# A nanobody against a Mycoplasma thioredoxin family protein

The surface we are looking at combines a helical stretch with a neighbouring strand and loops, and it mixes aromatic, aliphatic and polar side chains. It belongs to a thioredoxin family protein from Mycoplasma, and our binder is a nanobody. Every structure and binding effect here, however believable, is computed rather than measured.

Target sequence: MKITPWEDALKLITNKENTNVTFFVIFTRHQDWNCMVMSEEYKIVRKHFQNEKSVQFLHVDIDESKLLTEINSPFRVLQVPTFLIIFNNKVKRSGSGYYPREIMIDFIEENLD

Starting nanobody: QVKLQESGGGLVQPGGSLRLSCASSVPILSFNGVGWYRQAPGKQRELVAGILRSGNTEYADSVKGRFTISRDDAKNTVFLQMNSLTTEDTAVYYCNALKGTFFSSILYWGQGTQVTVSS

In silico complex, binder last:
């Protein structure tokens, strides 16, 4: 999954043409053990939705995007790994630390109706 | 009870090699990942290498090309082969295992094994 700068990810999330898109956004740090373990769960979630055009996956590196050093983060991502599920420019679900794939899949699916 | 036991540390000259072992009282594949951390005096504990249940590996930039993590599932053991050692590799090395559960995770730590690189 390609790392996207937060500024670019935010442009996609707030784009008016994407109002029916559910964004699954993960925030990670390089060489972080918990992020490494969670990367396996995230990959499976992404594969589960690979043919679902109404779901898009974004990967943000918090150090490259300077998010933990910036007080003005609109979604207040304070630790990694963190996922956000965003629909219509609003956070519908979020979680930090370890989350099993089944739970994250359920969270995404509840926004596809 | 889960127990992790490190072995293989010791004194070695610069340029030398050591092989660390982490023996687990439970199958290695019961964890989501097993890894090695190290802590030098006065420094924070840092990740050195990890091997995930899938077999995928990751390394700290400072050890890439010199260290290799591997596992023997039949022996419930994870290894860290350390080559081309320098004095900057001197630290206590800890085995760590992560087991994910719903809405949580459990970290298991070994007691550590000292590695000293000195001429």
């Amino acid at each position: 999954m390609k790392i996207t700068p937060w500024e670019d990810a935010l442009k996609l999330i707030t784009n008016k043409e994407n109002t029916n898109v559910t964004f699954f956004v993960i925030f990670t740090r390089h060489q972080d053990w918990n992020c490494m373990v969670m990367s396996e769960e995230y990959k499976i979630v992404r594969k589960h939705f690979q043919n679902e055009k109404s779901v898009q996956f974004l990967h943000v590196d918090i150090d490259e995007s300077k998010l933990l050093t910036e007080i003005n983060s609109p979604f207040r991502v304070l630790q990694v790994p963190t996922f956000l599920i965003i629909f219509n420019n609003k956070v519908k679900r979020s979680g930090s630390g370890y989350y099993p794939r089944e739970i994250m899949i359920d969270f995404i699916e509840e926004n596809l109706d | 009870q889960v127990k992790l036991q490190e072995s293989g540390g010791g004194l070695v000259q610069p340029g030398g090699s050591l092989r660390l072992s982490c023996a687990s009282s439970v199958p290695i594949l019961s964890f989501n990942g097993v890894g090695w951390y190290r802590q030098a005096p006065g420094k924070q504990r840092e990740l050195v290498a990890g091997i995930l249940r899938s077999g995928n590996t990751e390394y700290a930039d400072s050890v890439k090309g010199r260290f290799t993590i591997s596992r023997d599932d039949a022996k419930n053991t994870v290894f860290l082969q350390m080559n081309s050692l320098t004095t900057e590799d001197t630290a206590v090395y800890y085995c760590n295992a992560l087991k994910g559960t719903f809405f949580s995770s459990i970290l298991y730590w070994g007691q550590g094994t000292q590695v000293t690189v000195s001429s």

Numbering runs sequentially along each chain, without an antibody scheme. On the target, the helical stretch carries W33, N34, M36, V37, S39 and E40, with H30 and Q31 just before it and the segment from S96 to I103 nearby. Edits are always in the binder, and each trial is compared with the template, our best design so far.

## Trial 1: V34P+N56R+S105G

We begin with one edit in each binding loop, or CDR. The starting design has no reliable pose, so we cannot say what the old residues touch. The combination is expected to hurt. The pose remains uncertain, leaving no contacts to explain why.

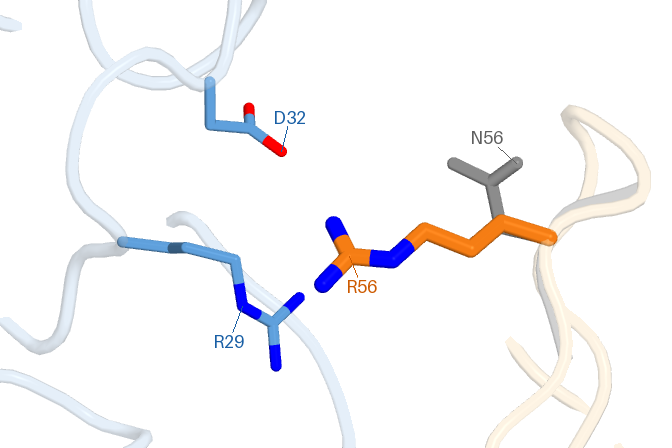
N56R near target R29 and D32, with the old binder laid onto the new pose; close-ups show old side chains in gray, new ones in orange and target residues in blue. Here and below, any dashes link polar atoms that lie close in one sampled model; the text counts only contacts that most of the models share.

## Trial 2: F102W+L107D

Next, in CDR3, we enlarge an aromatic ring and trade a leucine for an acid, again without known contacts. The pair is predicted to be tolerated, with essentially no change. There is still no dependable pose, and the template stays.

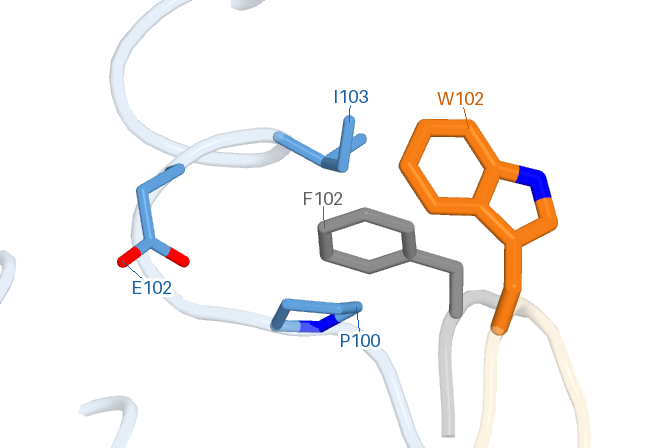
F102W with target P100, E102 and I103.

## Trial 3: N56E+Y59R+F102G

Here CDR2 gains two charges and CDR3 loses a ring, all at positions with no established partners. The predicted effect is negative. With the binder's placement unresolved, the cause is unclear.

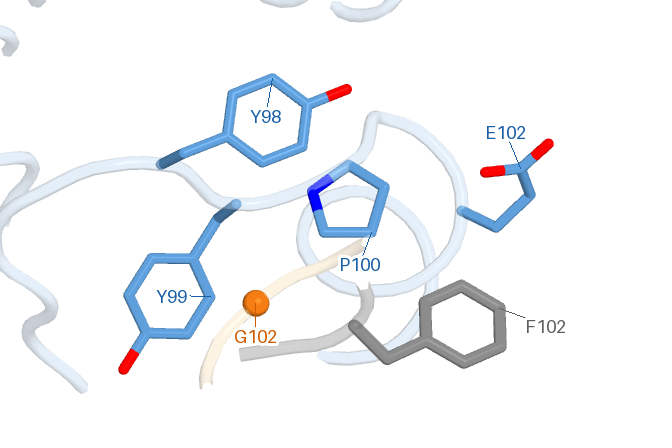
F102G with target Y98, Y99, P100 and E102.

## Trial 4: F103G+S104G+L107H

Now we put two consecutive glycines and a histidine into CDR3, replacing residues whose contacts are unknown. This is expected to enhance affinity greatly, and all three edits enter the template.

A definite pose appears. Binder G103 forms a backbone-to-backbone hydrogen bond with target Y98, G104 brushes target S96, G97 and Y98, and H107 hydrogen-bonds to target N34. Glycine is small and can adopt unusual backbone angles, which may let the loop lie against the target's main chain. We cannot divide the credit among the three.

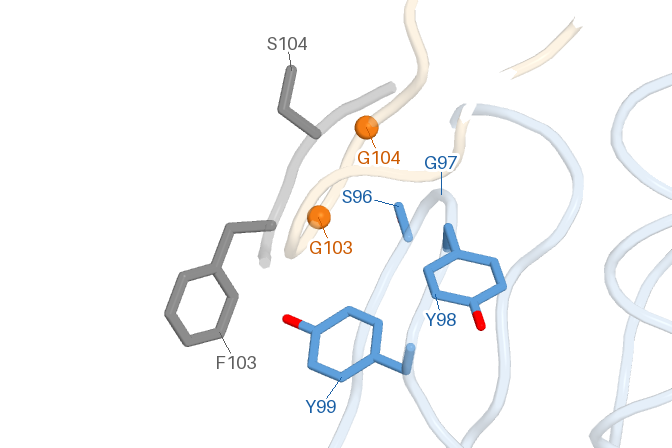
F103G+S104G with target S96, G97, Y98 and Y99, the old binder laid onto the new pose.

## Trial 5: L52I+N96S

Binder L52 rests against target W33, V37 and E40, while binder N96 hydrogen-bonds to that same tryptophan. These modest-looking substitutions are predicted to be severely damaging. The model can no longer place the binder reliably. Isoleucine branches closer to the backbone and serine has less reach, so either might spoil the fit around target W33.

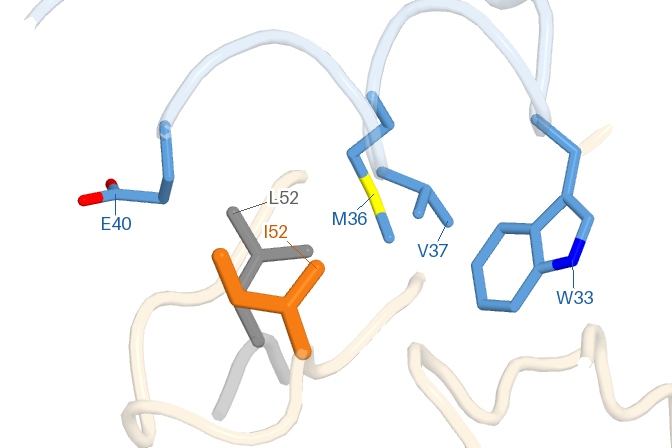
L52I with target W33, M36, V37 and E40.

## Trial 6: L52Y+T101M+G103H

All three edits add bulk. Binder L52 sits on the helix, while T101 grazes target Y98 and G103 bonds to its backbone. The variant comes out far behind in the prediction. No trustworthy pose remains, perhaps because the larger residues crowd the helix contact or the backbone pairing.

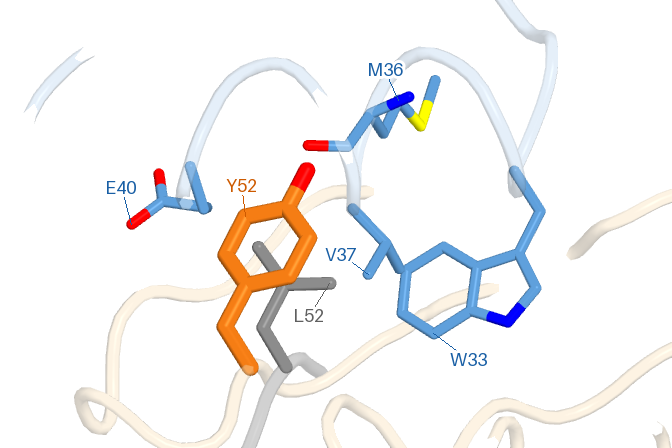
L52Y with target W33, M36, V37 and E40.

## Trial 7: E58V+L98G

Binder E58 lies against target M36, and binder L98 covers target W33, N34 and V37. Shortening both is expected to hurt badly. The pose becomes uncertain. Glycine offers none of leucine's hydrophobic surface, a plausible cause, though the valine may contribute.

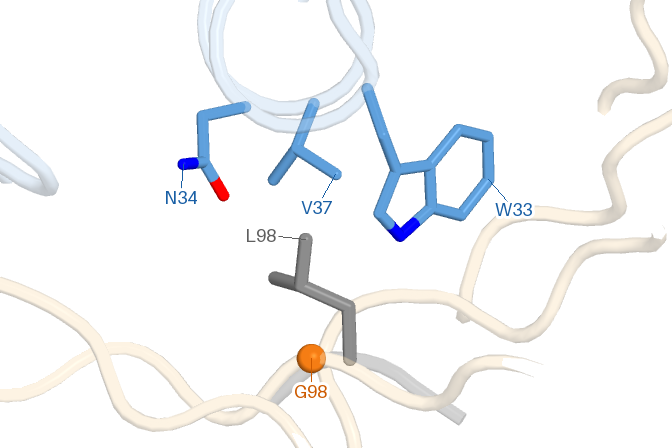
L98G with target W33, N34 and V37.

## Trial 8: N32K+L98V+G104P

Binder N32 touches target V37 and hydrogen-bonds to target Y98. Binder L98 covers the helix, and G104 skims target residues 96 to 98. The predicted effect of changing all three is strongly negative. Again we lose the pose. Valine may be too short, lysine may not replace the hydrogen bond, or proline may constrain the loop.

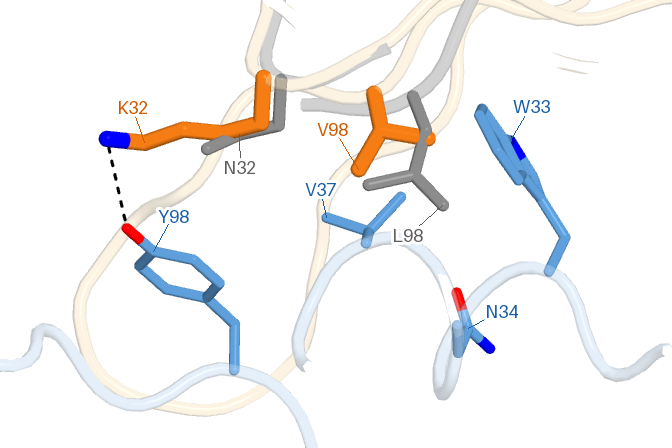
L98V+N32K with target W33, N34, V37 and Y98.

## Trial 9: V34N+S54D

Binder V34 only grazes target W33, whereas S54 hydrogen-bonds to target E40. These edits are expected to reduce affinity. There is no reliable pose to inspect, but an aspartate beside that glutamate would bring two negative charges together.

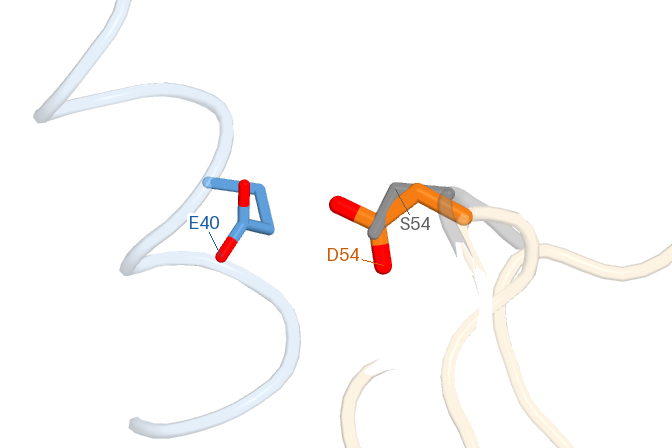
S54D with target E40.

## Trial 10: G33W+N96F

We place two aromatic rings near target W33, which binder G33 touches lightly and N96 holds by a hydrogen bond. This design comes out behind in the prediction, and its placement is uncertain. Phenylalanine's side chain cannot make that bond, and there may be too little room for either ring.

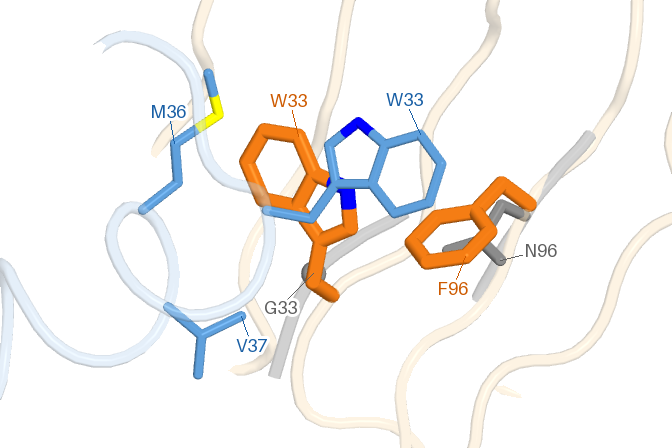
G33W+N96F with target W33, M36 and V37.

## Trial 11: G103Y+S105I

Binder G103 pairs with the backbone of target Y98, and S105 hydrogen-bonds to target N34. Substituting larger, more hydrophobic residues is expected to hurt.

Binder I105 packs against target N34, G97 and Y98, but Y103 finds no stable partner, and binder F102 loses target Y99 and I103. The added packing apparently cannot compensate for the disturbed loop.

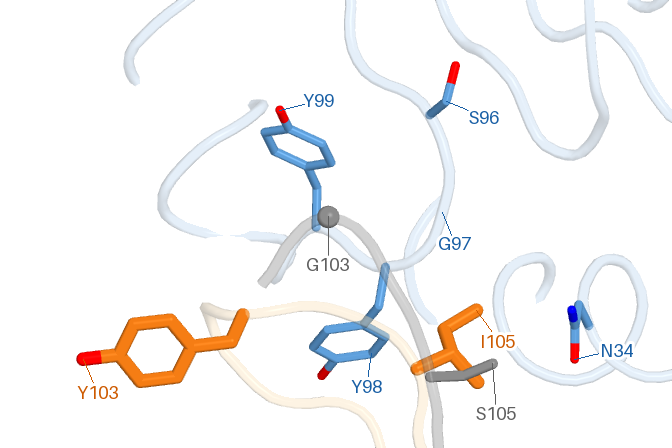
S105I+G103Y with target N34, S96, G97, Y98 and Y99.

## Trial 12: G100S+F102V+G103A

Binder G100 grazes target Y98, F102 rests on target Y99 and I103, and G103 supplies the backbone bond. The three edits are predicted to be damaging.

Binder S100 now meets target Y98 and V102 meets target P100, but A103 makes no lasting contact. Binder Y37 also loses target W33, and H107 loses its bond to target N34. Even a methyl group at binder position 103 may be too much, although we have not tested it alone.

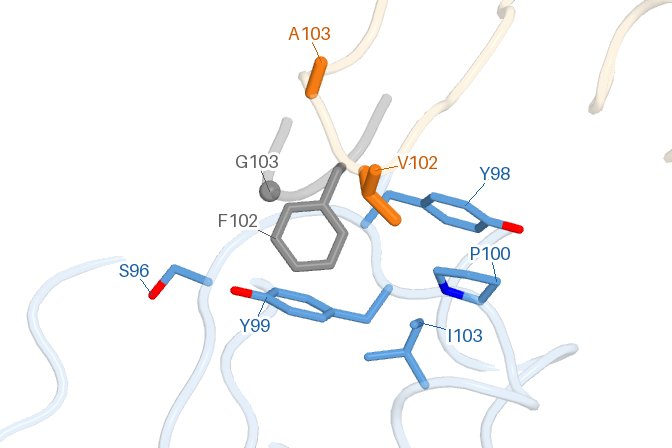
F102V+G103A with target S96, Y98, Y99, P100 and I103.

## Trial 13: E58R+F102I

We reverse the charge of binder E58, which lies on target M36, and replace the ring of F102, which lies on target Y99 and I103. The pair is predicted to be advantageous, and both edits join the template.

Binder R58 keeps the methionine contact, hydrogen-bonds to target S39 and forms a salt bridge with target E40. Binder I102 packs against target Y99 and P100, while N32 loses target V37. Arginine's long chain and positive tip suit this stretch of helix, which is a likely explanation, though isoleucine may share the credit.

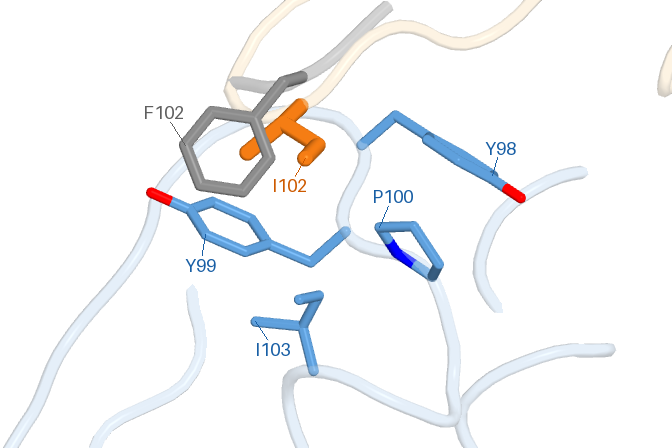
F102I with target Y98, Y99, P100 and I103.

## Trial 14: N56H+R58Y+G100F

Binder N56 and R58 both engage target E40, with R58 also reaching M36 and S39, while binder G100 brushes target Y98. Introducing three rings is expected to reduce affinity sharply.

Binder Y58 packs against target Q31, W33 and M36, and F100 against target V37, M38 and Y98. However, H56 has no steady partner, so both links to E40 disappear. Binder N32 loses its bond to target Y98, and binder Y37 and N96 lose target W33. Extra packing seems a poor exchange for these interactions.

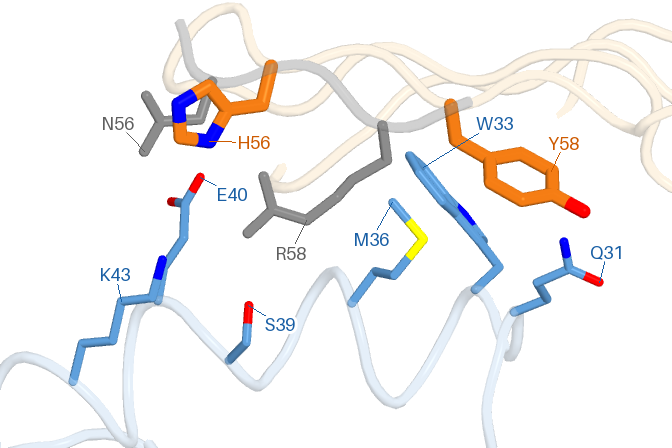
R58Y+N56H with target Q31, W33, M36, S39, E40 and K43.

## Trial 15: G100L+G103S+S105Q

Three small CDR3 residues grow. Binder G100 and S105 lightly touch target Y98 and N34 respectively, and G103 makes the backbone bond. The predicted effect is negative.

The pose shifts. Binder L100 reaches target E41 and Y98, and binder Q105 and L98 also meet that tyrosine, but S103 has no consistent contact. Binder N32, Y37 and L47 lose their holds on target Y98, W33 and M36 respectively, and binder R53 approaches the like-charged target R101. Losing the backbone pairing may be what lets the binder slide.

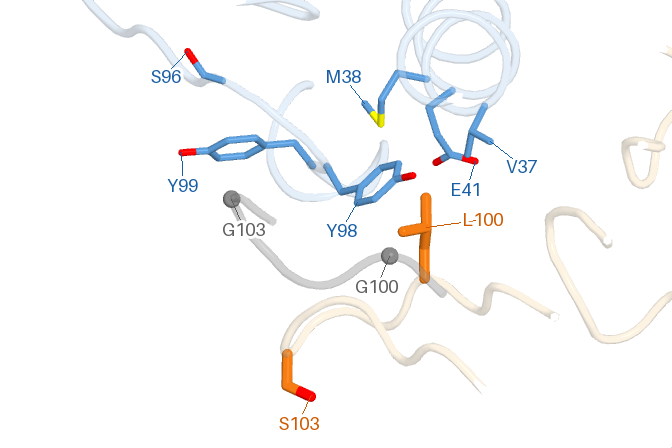
G100L+G103S with target V37, M38, E41, S96, Y98 and Y99.

## Trial 16: L98Y+T101V

In this template, binder L98 packs against target N34 and V37, and T101 just touches target Y98. The two edits are expected to help, and we keep both.

Binder Y98 retains the helix contacts and also reaches the target's own Y98, while V101 remains peripheral. Binder G104 gains a backbone bond to that tyrosine and D61 gains one to target Q31, although N32 loses its hydrogen bond. The larger ring plausibly bridges helix and loop, but its effect is not separated from the valine's.

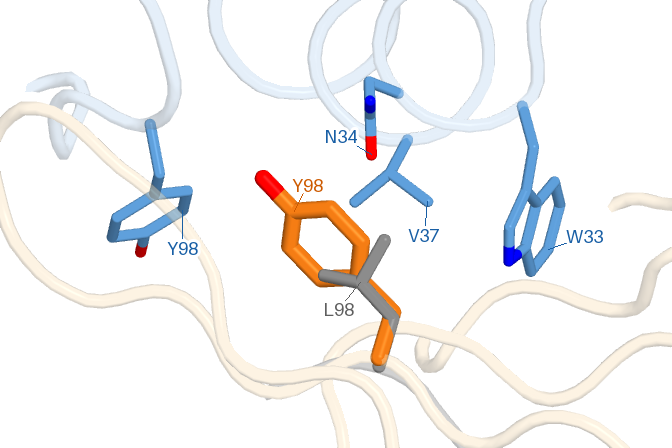
L98Y with target W33, N34, V37 and Y98.

## What this target asks of a binder

Our best design carries E58R+L98Y+T101V+F102I+F103G+S104G+L107H. It comes out far ahead of the start in the prediction, with a confidently modelled interface.

Final nanobody: QVKLQESGGGLVQPGGSLRLSCASSVPILSFNGVGWYRQAPGKQRELVAGILRSGNTRYADSVKGRFTISRDDAKNTVFLQMNSLTTEDTAVYYCNAYKGVIGGSIHYWGQGTQVTVSS

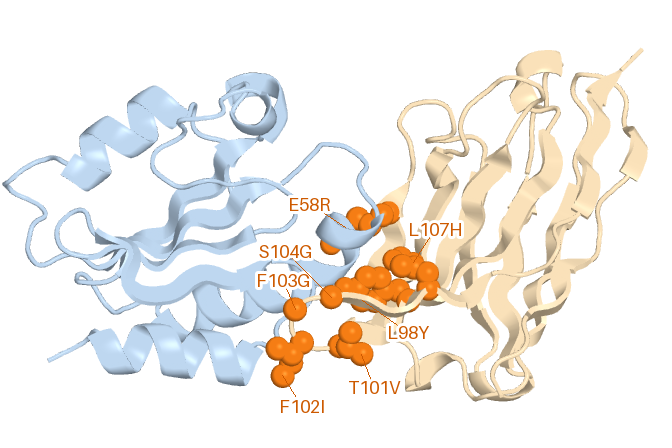
The final complex, with the target in pale blue, the binder in pale orange and side chains that differ from the start as orange spheres.

The predictions favor hydrophobic cover over target W33, M36 and V37, supplied by binder Y37, L47, L52 and Y98. Around that patch they favor hydrogen-bonding side chains: binder N96 for target W33, H107 for target N34, and D61 for target H30. Target E40 appears to want hydrogen-bond donors and a positive charge, provided by binder S54, N56 and R58.

Along the target's loop, the predictions favor glycines at binder positions 103 and 104, pairing with the backbone of target Y98. Beside them, a hydrophobic residue such as binder I102 covers target Y99, P100 and I103.

The edits to avoid, with the caution that none was tested alone, are a side chain at binder position 103, a smaller residue at 98, replacements for L52 or N96, and an acid facing target E40. New packing is not enough when it comes at the expense of the polar contacts that seem to hold the binder in place.